The target is a thiamine-binding protein domain-containing protein from Actinomycetota.

Target sequence: MPSYRVRMVIGLVHAGVDPADVLPQAVAAGRARTAVESGQVDLVRGLPCVTVRFEAADDLEAARVGRAVVERVDELAVVETSRITRRTGNRWSPMRA

Starting nanobody, numbered sequentially along the chain: QVQLVESGGGSVQAGGSLRLSCVASGDTDSIKVLGWFRQAPGKEREGVAALLKAYKATYYADSVKGRFTVSLDNAKNTVYLQMNSLKPEDTALYYCAASLPYIDDVFDPAEYGYWGQGTQVTVSA

Predicted structure:
Amino acid sequence: MPSYRVRMVIGLVHAGVDPADVLPQAVAAGRARTAVESGQVDLVRGLPCVTVRFEAADDLEAARVGRAVVERVDELAVVETSRITRRTGNRWSPMRA
Amino acid sequence: QVQLVESGGGSVQAGGSLRLSCVASGDTDSIKVLGWFRQAPGKEREGVAALLKAYKATYYADSVKGRFTVSLDNAKNTVYLQMNSLKPEDTALYYCAASLPYIDDVFDPAEYGYWGQGTQVTVSA
């Protein structure tokens, strides 16, 4: 199965939410739909960035999984930007939707 | 202002373990990033491990992955570095560092604004 990732730049965490829950909840949202390969918080240009890597049969399924993940995270924090890419060899490329 | 005080350094034989502590005081609620760095004689200071305080995300230099673990006791404002399977090349002065803002490279010492005075770790062959 092709590998995809959804990457989200995280802004303000909503009132009453523990920031430590954001990544586990993002991973759980992905796992409800498909195999999640990994999840990670990184800093990108001084901003927290949550990444969930997952399997999907095609770009259409990947877009649905990615949307579900982003929607879950948006309940916990402001998602400033989001992007889904597909693994092609050693590179991550835009999807053709 | 933030003050950082390391402890737990010492001498140990190769294969042994040590646990370093770093107690933070002052404006600790504003800390976003905590890091462990080390500097061996004649070498540049290098990042070893880091932790994002709010997200509890951890990062390790390749040379220490699987051997070192960083953790936080938020109630005590204390970050720990558990060092297992120590090697002679781990011999260094170990520093705790903190950044109030988020930074780009958690292993870049230039991005951290607050530093402890260091604690010596010596690993004998």

Every structure and binding effect described here is a computational prediction, not a measurement.

## Step 1

Would you expect Y55→W, A57→T, L100→T and A110→S to loosen the nanobody's hold? In CDR2, Y55 touches target P19, V41 and P48, and A57 touches V41; the other two, in CDR3, make no lasting contact.

Yes, the predicted hold loosens, so the starting design remains the reference. W55 additionally reaches target I10, V22 and V50, and T57 keeps V41. These contacts do not explain the loss.

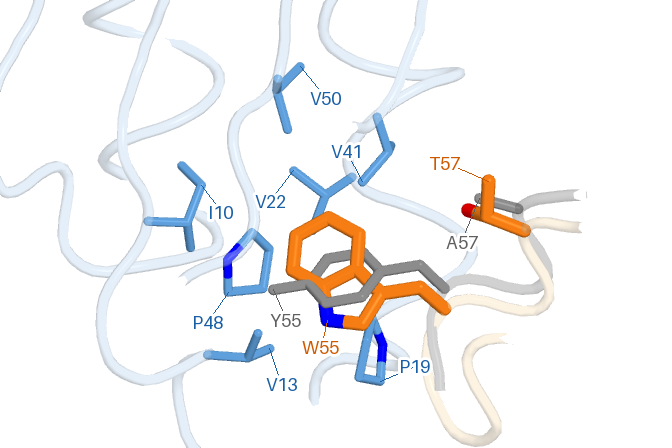
Y55→W and A57→T near P19, V41 and P48, with old side chains gray, new ones orange and target residues blue. The close-ups each come from a single predicted structure, whose polar contacts are dashed; the text follows the consensus of the predictions, so the two can differ.

## Step 2

Can a variant with A57→N, Y102→I, I103→L and D104→E out-bind the reference? A57 meets target V41. In CDR3, Y102 lies against target L43, G46 and P48, I103 grazes L43 and G46, and D104 hydrogen-bonds to R45's backbone.

No, it is predicted to fall far short, with no reliable pose. Losing the aromatic ring or lengthening the aspartate may upset CDR3's fit.

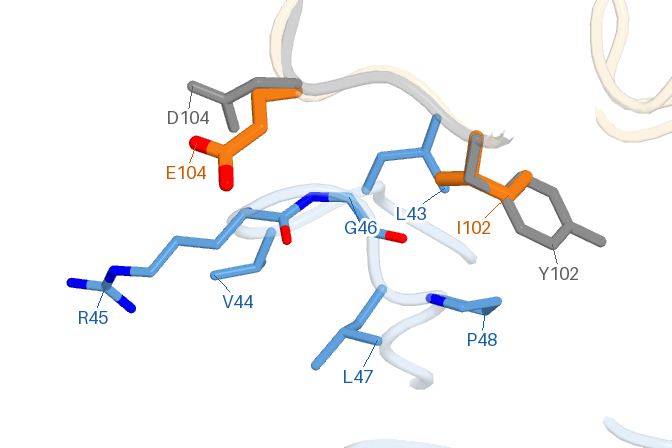
Y102→I and D104→E, overlaid on the reference pose near target L43, R45 and P48.

## Step 3

Would L52→I, Y55→L, Y102→N and I103→H be preferred for engaging the target? L52 touches target L43 and I103 skims it, while the two tyrosines flank P48.

No, the reference is predicted to bind far better. The variant's placement is uncertain, perhaps because removing both rings sacrifices much nonpolar contact.

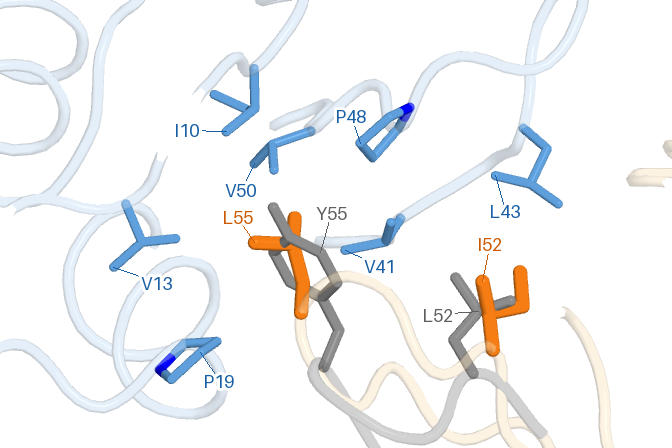
Y55→L and L52→I near target P19, V41 and L43.

## Step 4

How does predicted affinity change with Y55→W, K56→R, A57→I and Y59→K? Y55 covers target P19, V41 and P48, K56 touches A20, A57 touches V41, and Y59 hydrogen-bonds to V41's backbone.

It rises, and this variant becomes the reference. W55 again extends to target I10, V22 and V50, while R56 and I57 retain their predecessors' partners. K59 keeps the hydrogen bond and adds a salt bridge to target D42. W55 did not suffice in step 1, so the charge pair or the nonpolar isoleucine may matter.

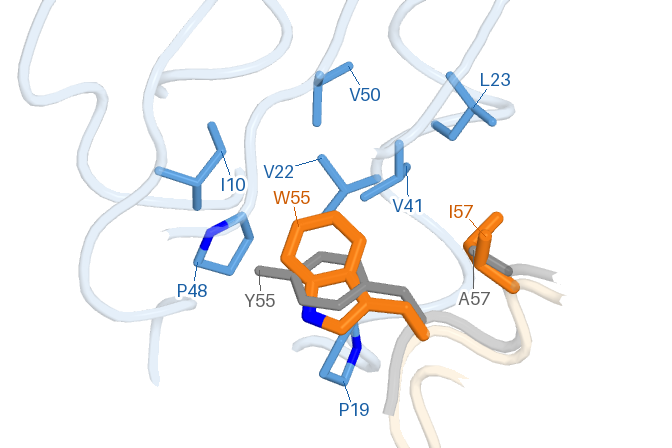
Y55→W and A57→I near target I10, V22, V41 and V50.

## Step 5

Should A54→R, R56→S, Y102→I and D104→E raise or lower binding? A54 and R56 meet target P19 and A20, Y102 covers L43, G46 and P48, and D104 bonds to R45's backbone.

Lower it sharply, the prediction says, and no dependable pose emerges. The CDR3 replacements shared with step 2 are suspects, though arginine could also crowd P19.

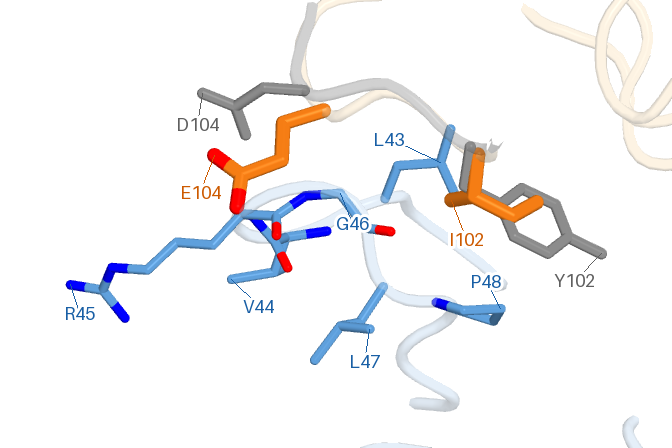
Y102→I and D104→E, overlaid on the reference pose near target L43, R45 and G46.

## Step 6

Would you expect V33→I, A54→G, R56→K and I57→V to loosen the hold? V33, in CDR1, brushes target L43; the others touch P19, A20 and V41, respectively.

Yes, the modelled hold loosens. Positions 33, 56 and 57 keep their partners, and binder L52 gains V41. G54 forms a backbone hydrogen bond with target A20 but loses P19, so trimming side chains may cost useful packing.

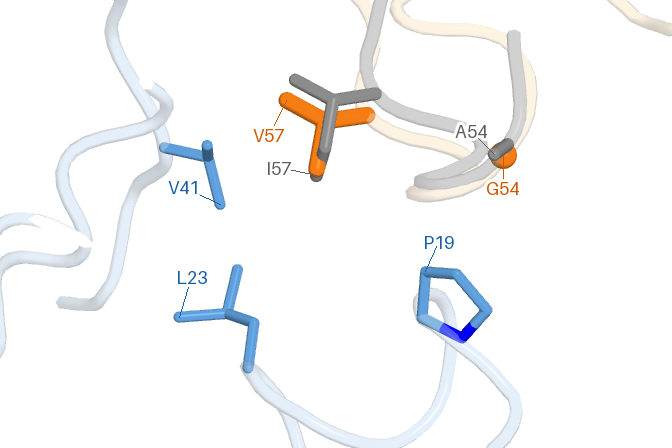
A54→G and I57→V near target P19, L23 and V41.

## Step 7

Can V33→L, L52→I and A54→S outdo the reference? V33 only grazes target L43, L52 rests against it, and A54 meets P19.

Yes, predicted binding improves, and all three carry forward. L33 now joins I52 firmly against L43, plausibly burying it better. S54 keeps P19 and makes a backbone hydrogen bond with A20, while binder D104 gains target V44.

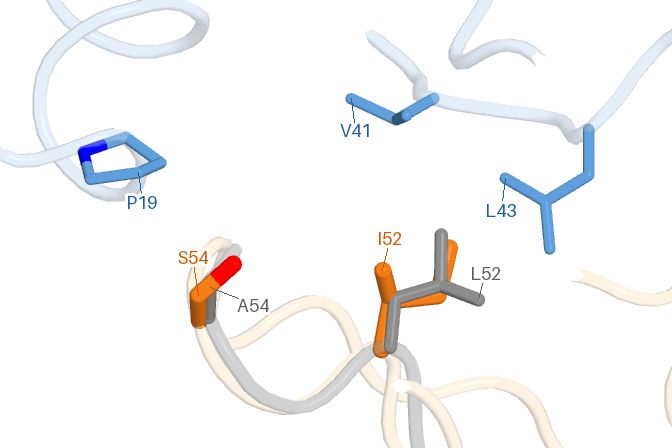
A54→S and L52→I near target P19, V41 and L43.

## Step 8

Would L33→Y, S54→T, I57→F and D104→L be preferred? L33 touches target L43, S54 meets P19 and A20, and I57 meets V41. D104 touches V44 and hydrogen-bonds to the backbone of R45 and G46.

No, predictions strongly favor the reference, and the variant has no trustworthy pose. Leucine's side chain cannot hydrogen-bond, and the added bulk may not fit.

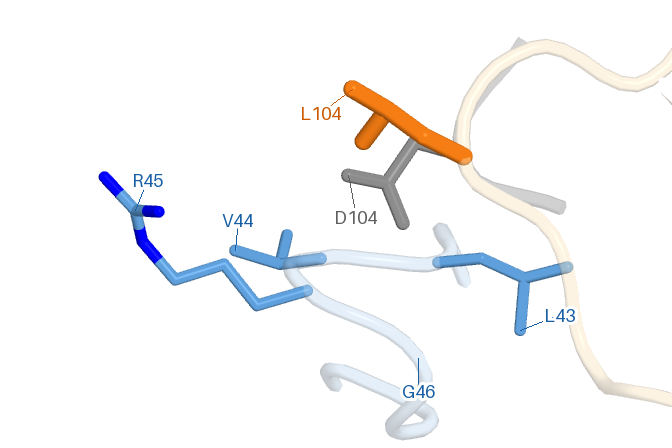
D104→L, overlaid on the reference pose near target V44, R45 and G46.

## Step 9

What happens to predicted affinity with S54→F, I57→D and K59→E? S54 sits against target P19 and A20, I57 against V41, and K59 pairs with D42.

It falls steeply, leaving the pose unresolved. Glutamate would likely repel D42, aspartate suits nonpolar V41 poorly, and phenylalanine may crowd P19.

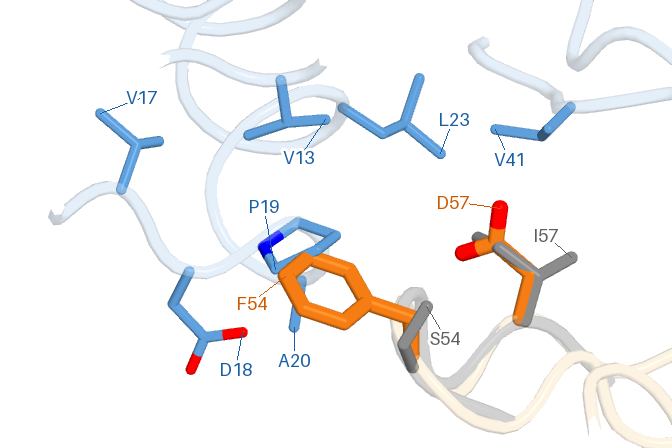
S54→F and I57→D, overlaid on the reference pose near target P19, A20 and V41.

## Step 10

Should L33→V, S54→A, I57→V and P101→T raise or lower binding? The first three touch target L43, P19 and V41, respectively; P101, in CDR3, has no persistent partner.

Lower it greatly, by prediction. A54 and V57 preserve their contacts and T101 adds none, but V33 only skims L43 and binder D104 loses V44. Thinner packing may contribute, as may losing a proline that stiffens the loop.

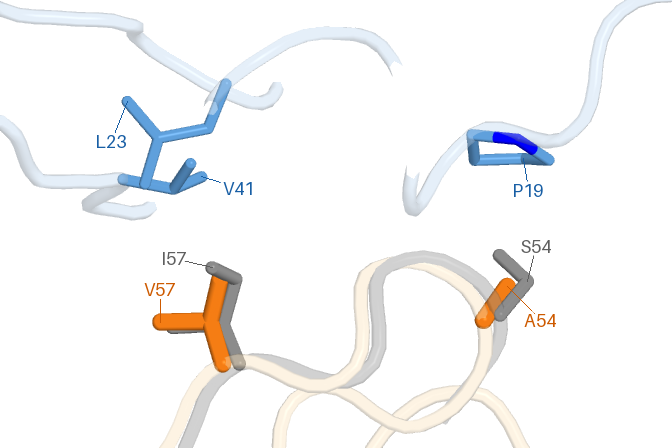
S54→A and I57→V near target P19, L23 and V41.

## Step 11

Would you expect W55→Y, R56→Y, I103→V and D104→A to loosen the hold? W55 spans the target's nonpolar patch, and R56 touches A20 and, in this reference, forms a salt bridge with D18. I103 grazes L43, and D104 grips V44 through G46.

Yes, the computed hold loosens greatly, with no convincing pose. The smaller ring and the loss of both charged side chains could each contribute.

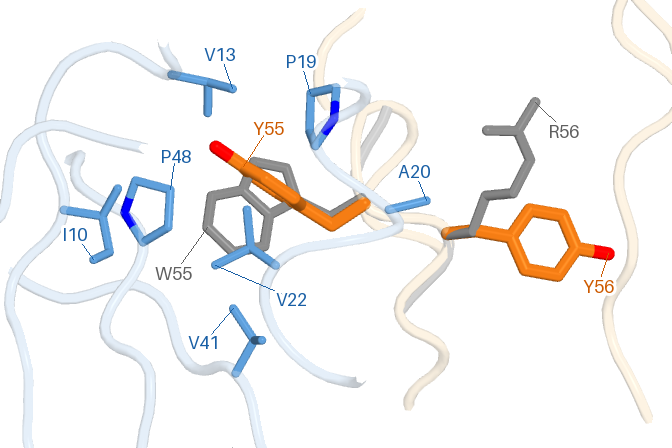
W55→Y and R56→Y, overlaid on the reference pose near target P19, A20 and V22.

## Step 12

Can D29→L, L100→T, D108→S and P109→A out-bind the reference? D29 is in CDR1 and the rest in CDR3; none consistently touches the target.

Yes, the variant is predicted to bind better and becomes the reference. The new residues also lack lasting contacts, but binder D104 gains target L43. The effect seems indirect, perhaps through loop shape or reduced negative charge.

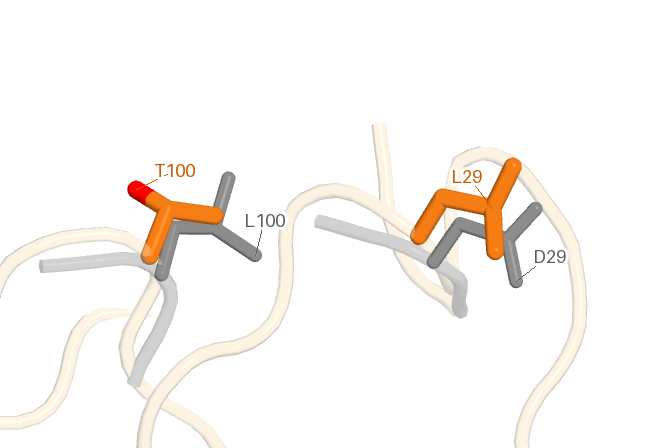
D29→L and L100→T, with no target residue near enough to draw.

## Step 13

Would L33→V, R56→K, I57→V and K59→Y be preferred? L33 and I57 contact target L43 and V41, while R56 and K59 pair with D18 and D42.

No, the reference is far ahead in predicted binding, and the variant cannot be placed reliably. Tyrosine forfeits the D42 salt bridge, and the shorter valines probably bury less.

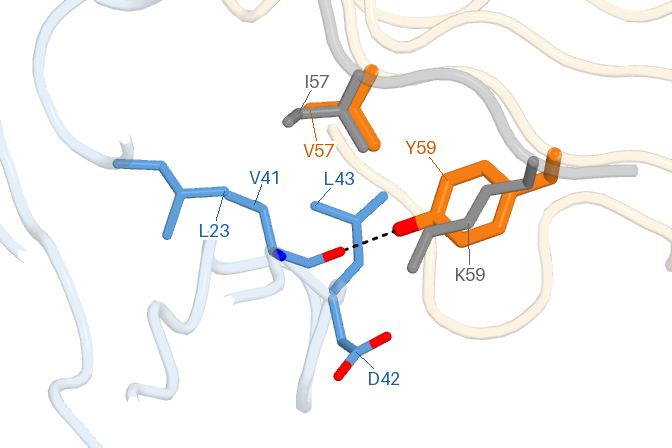
K59→Y and I57→V near target V41, D42 and L43.

## Step 14

How does predicted affinity respond to S54→T, I57→L, I103→P and D104→N? S54 touches target P19, I57 touches V41, I103 brushes L43, and D104 engages L43 through G46.

It drops sharply, without a settled pose. Proline may reshape CDR3, and neutral asparagine may bond less well to the target's backbone.

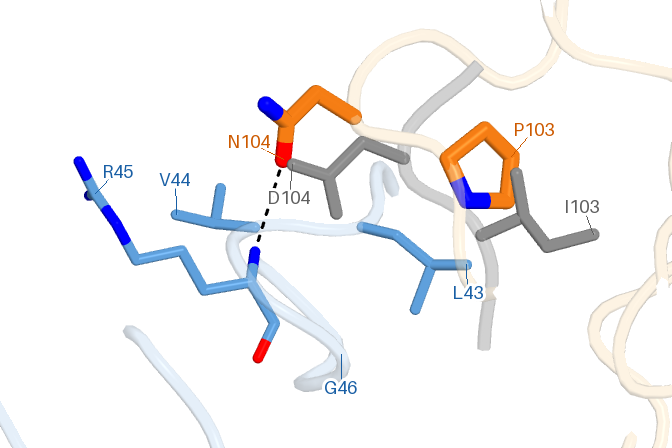
D104→N and I103→P near target L43, R45 and G46.

## Step 15

Should W55→F, R56→K and A109→P raise or lower binding? W55 fills the target's nonpolar patch, R56 meets D18 and A20, and A109 has no regular contact.

Lower it substantially, in the model. F55 keeps target P19, V22 and P48 but loses I10, V41 and V50. K56 keeps A20 without the D18 bridge, P109 adds no contact, and binder D104 loses L43. The smaller ring and missing charge pair are plausible causes.

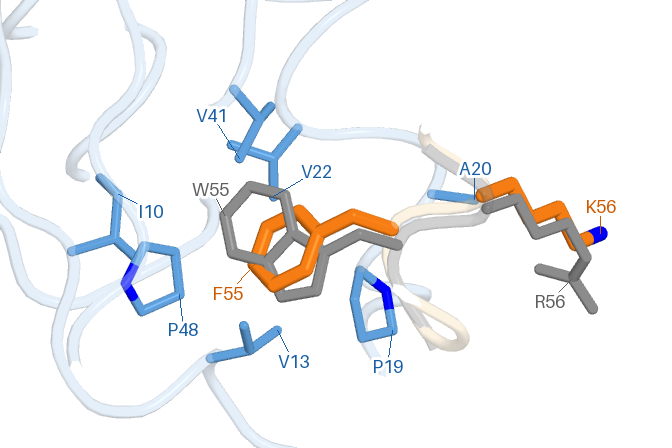
W55→F and R56→K near target I10, A20, V22 and V41.

## Step 16

Would you expect S54→M, I57→L and K59→H to loosen the hold? S54 touches target P19, I57 touches V41, and K59 bonds to V41's backbone and to D42.

Yes, the predicted hold is far looser and the pose uncertain. Methionine may be too large, and mostly neutral histidine is a poor partner for D42.

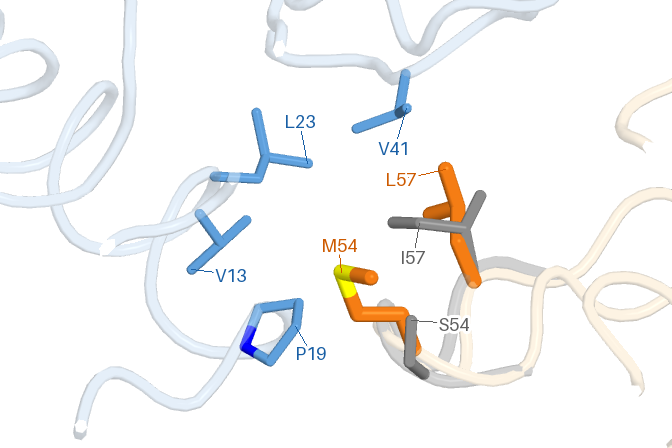
S54→M and I57→L, overlaid on the reference pose near target P19, L23 and V41.

## What does this target want?

The best design combines steps 4, 7 and 12. It has a confidently modelled interface and is predicted to bind far better than the start.

Final sequence: QVQLVESGGGSVQAGGSLRLSCVASGDTLSIKLLGWFRQAPGKEREGVAALIKSWRITKYADSVKGRFTVSLDNAKNTVYLQMNSLKPEDTALYYCAASTPYIDDVFSAAEYGYWGQGTQVTVSA

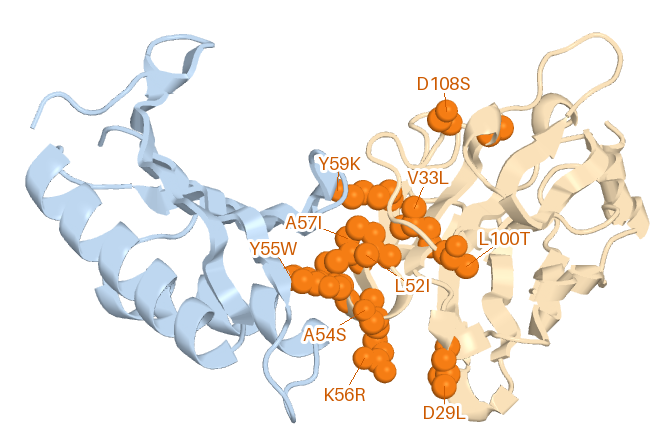
The final complex, with the target pale blue, the nanobody pale orange and changed side chains as orange spheres.

Because replacements always came in groups, individual preferences are inferences. The predictions favor a large aromatic, W55, against target I10, P19, V22, V41, P48 and V50, with small S54 beside P19 and nonpolar I57 on V41. They favor positive R56 and K59 opposite target D18 and D42, and L33, I52 and Y102 around target L43, with D104 bonding to the backbone of R45 and G46.

They argue against bulk at binder position 54, negative charge at 57 or 59, smaller side chains at 33, 55 or 57, and replacing Y102 or D104.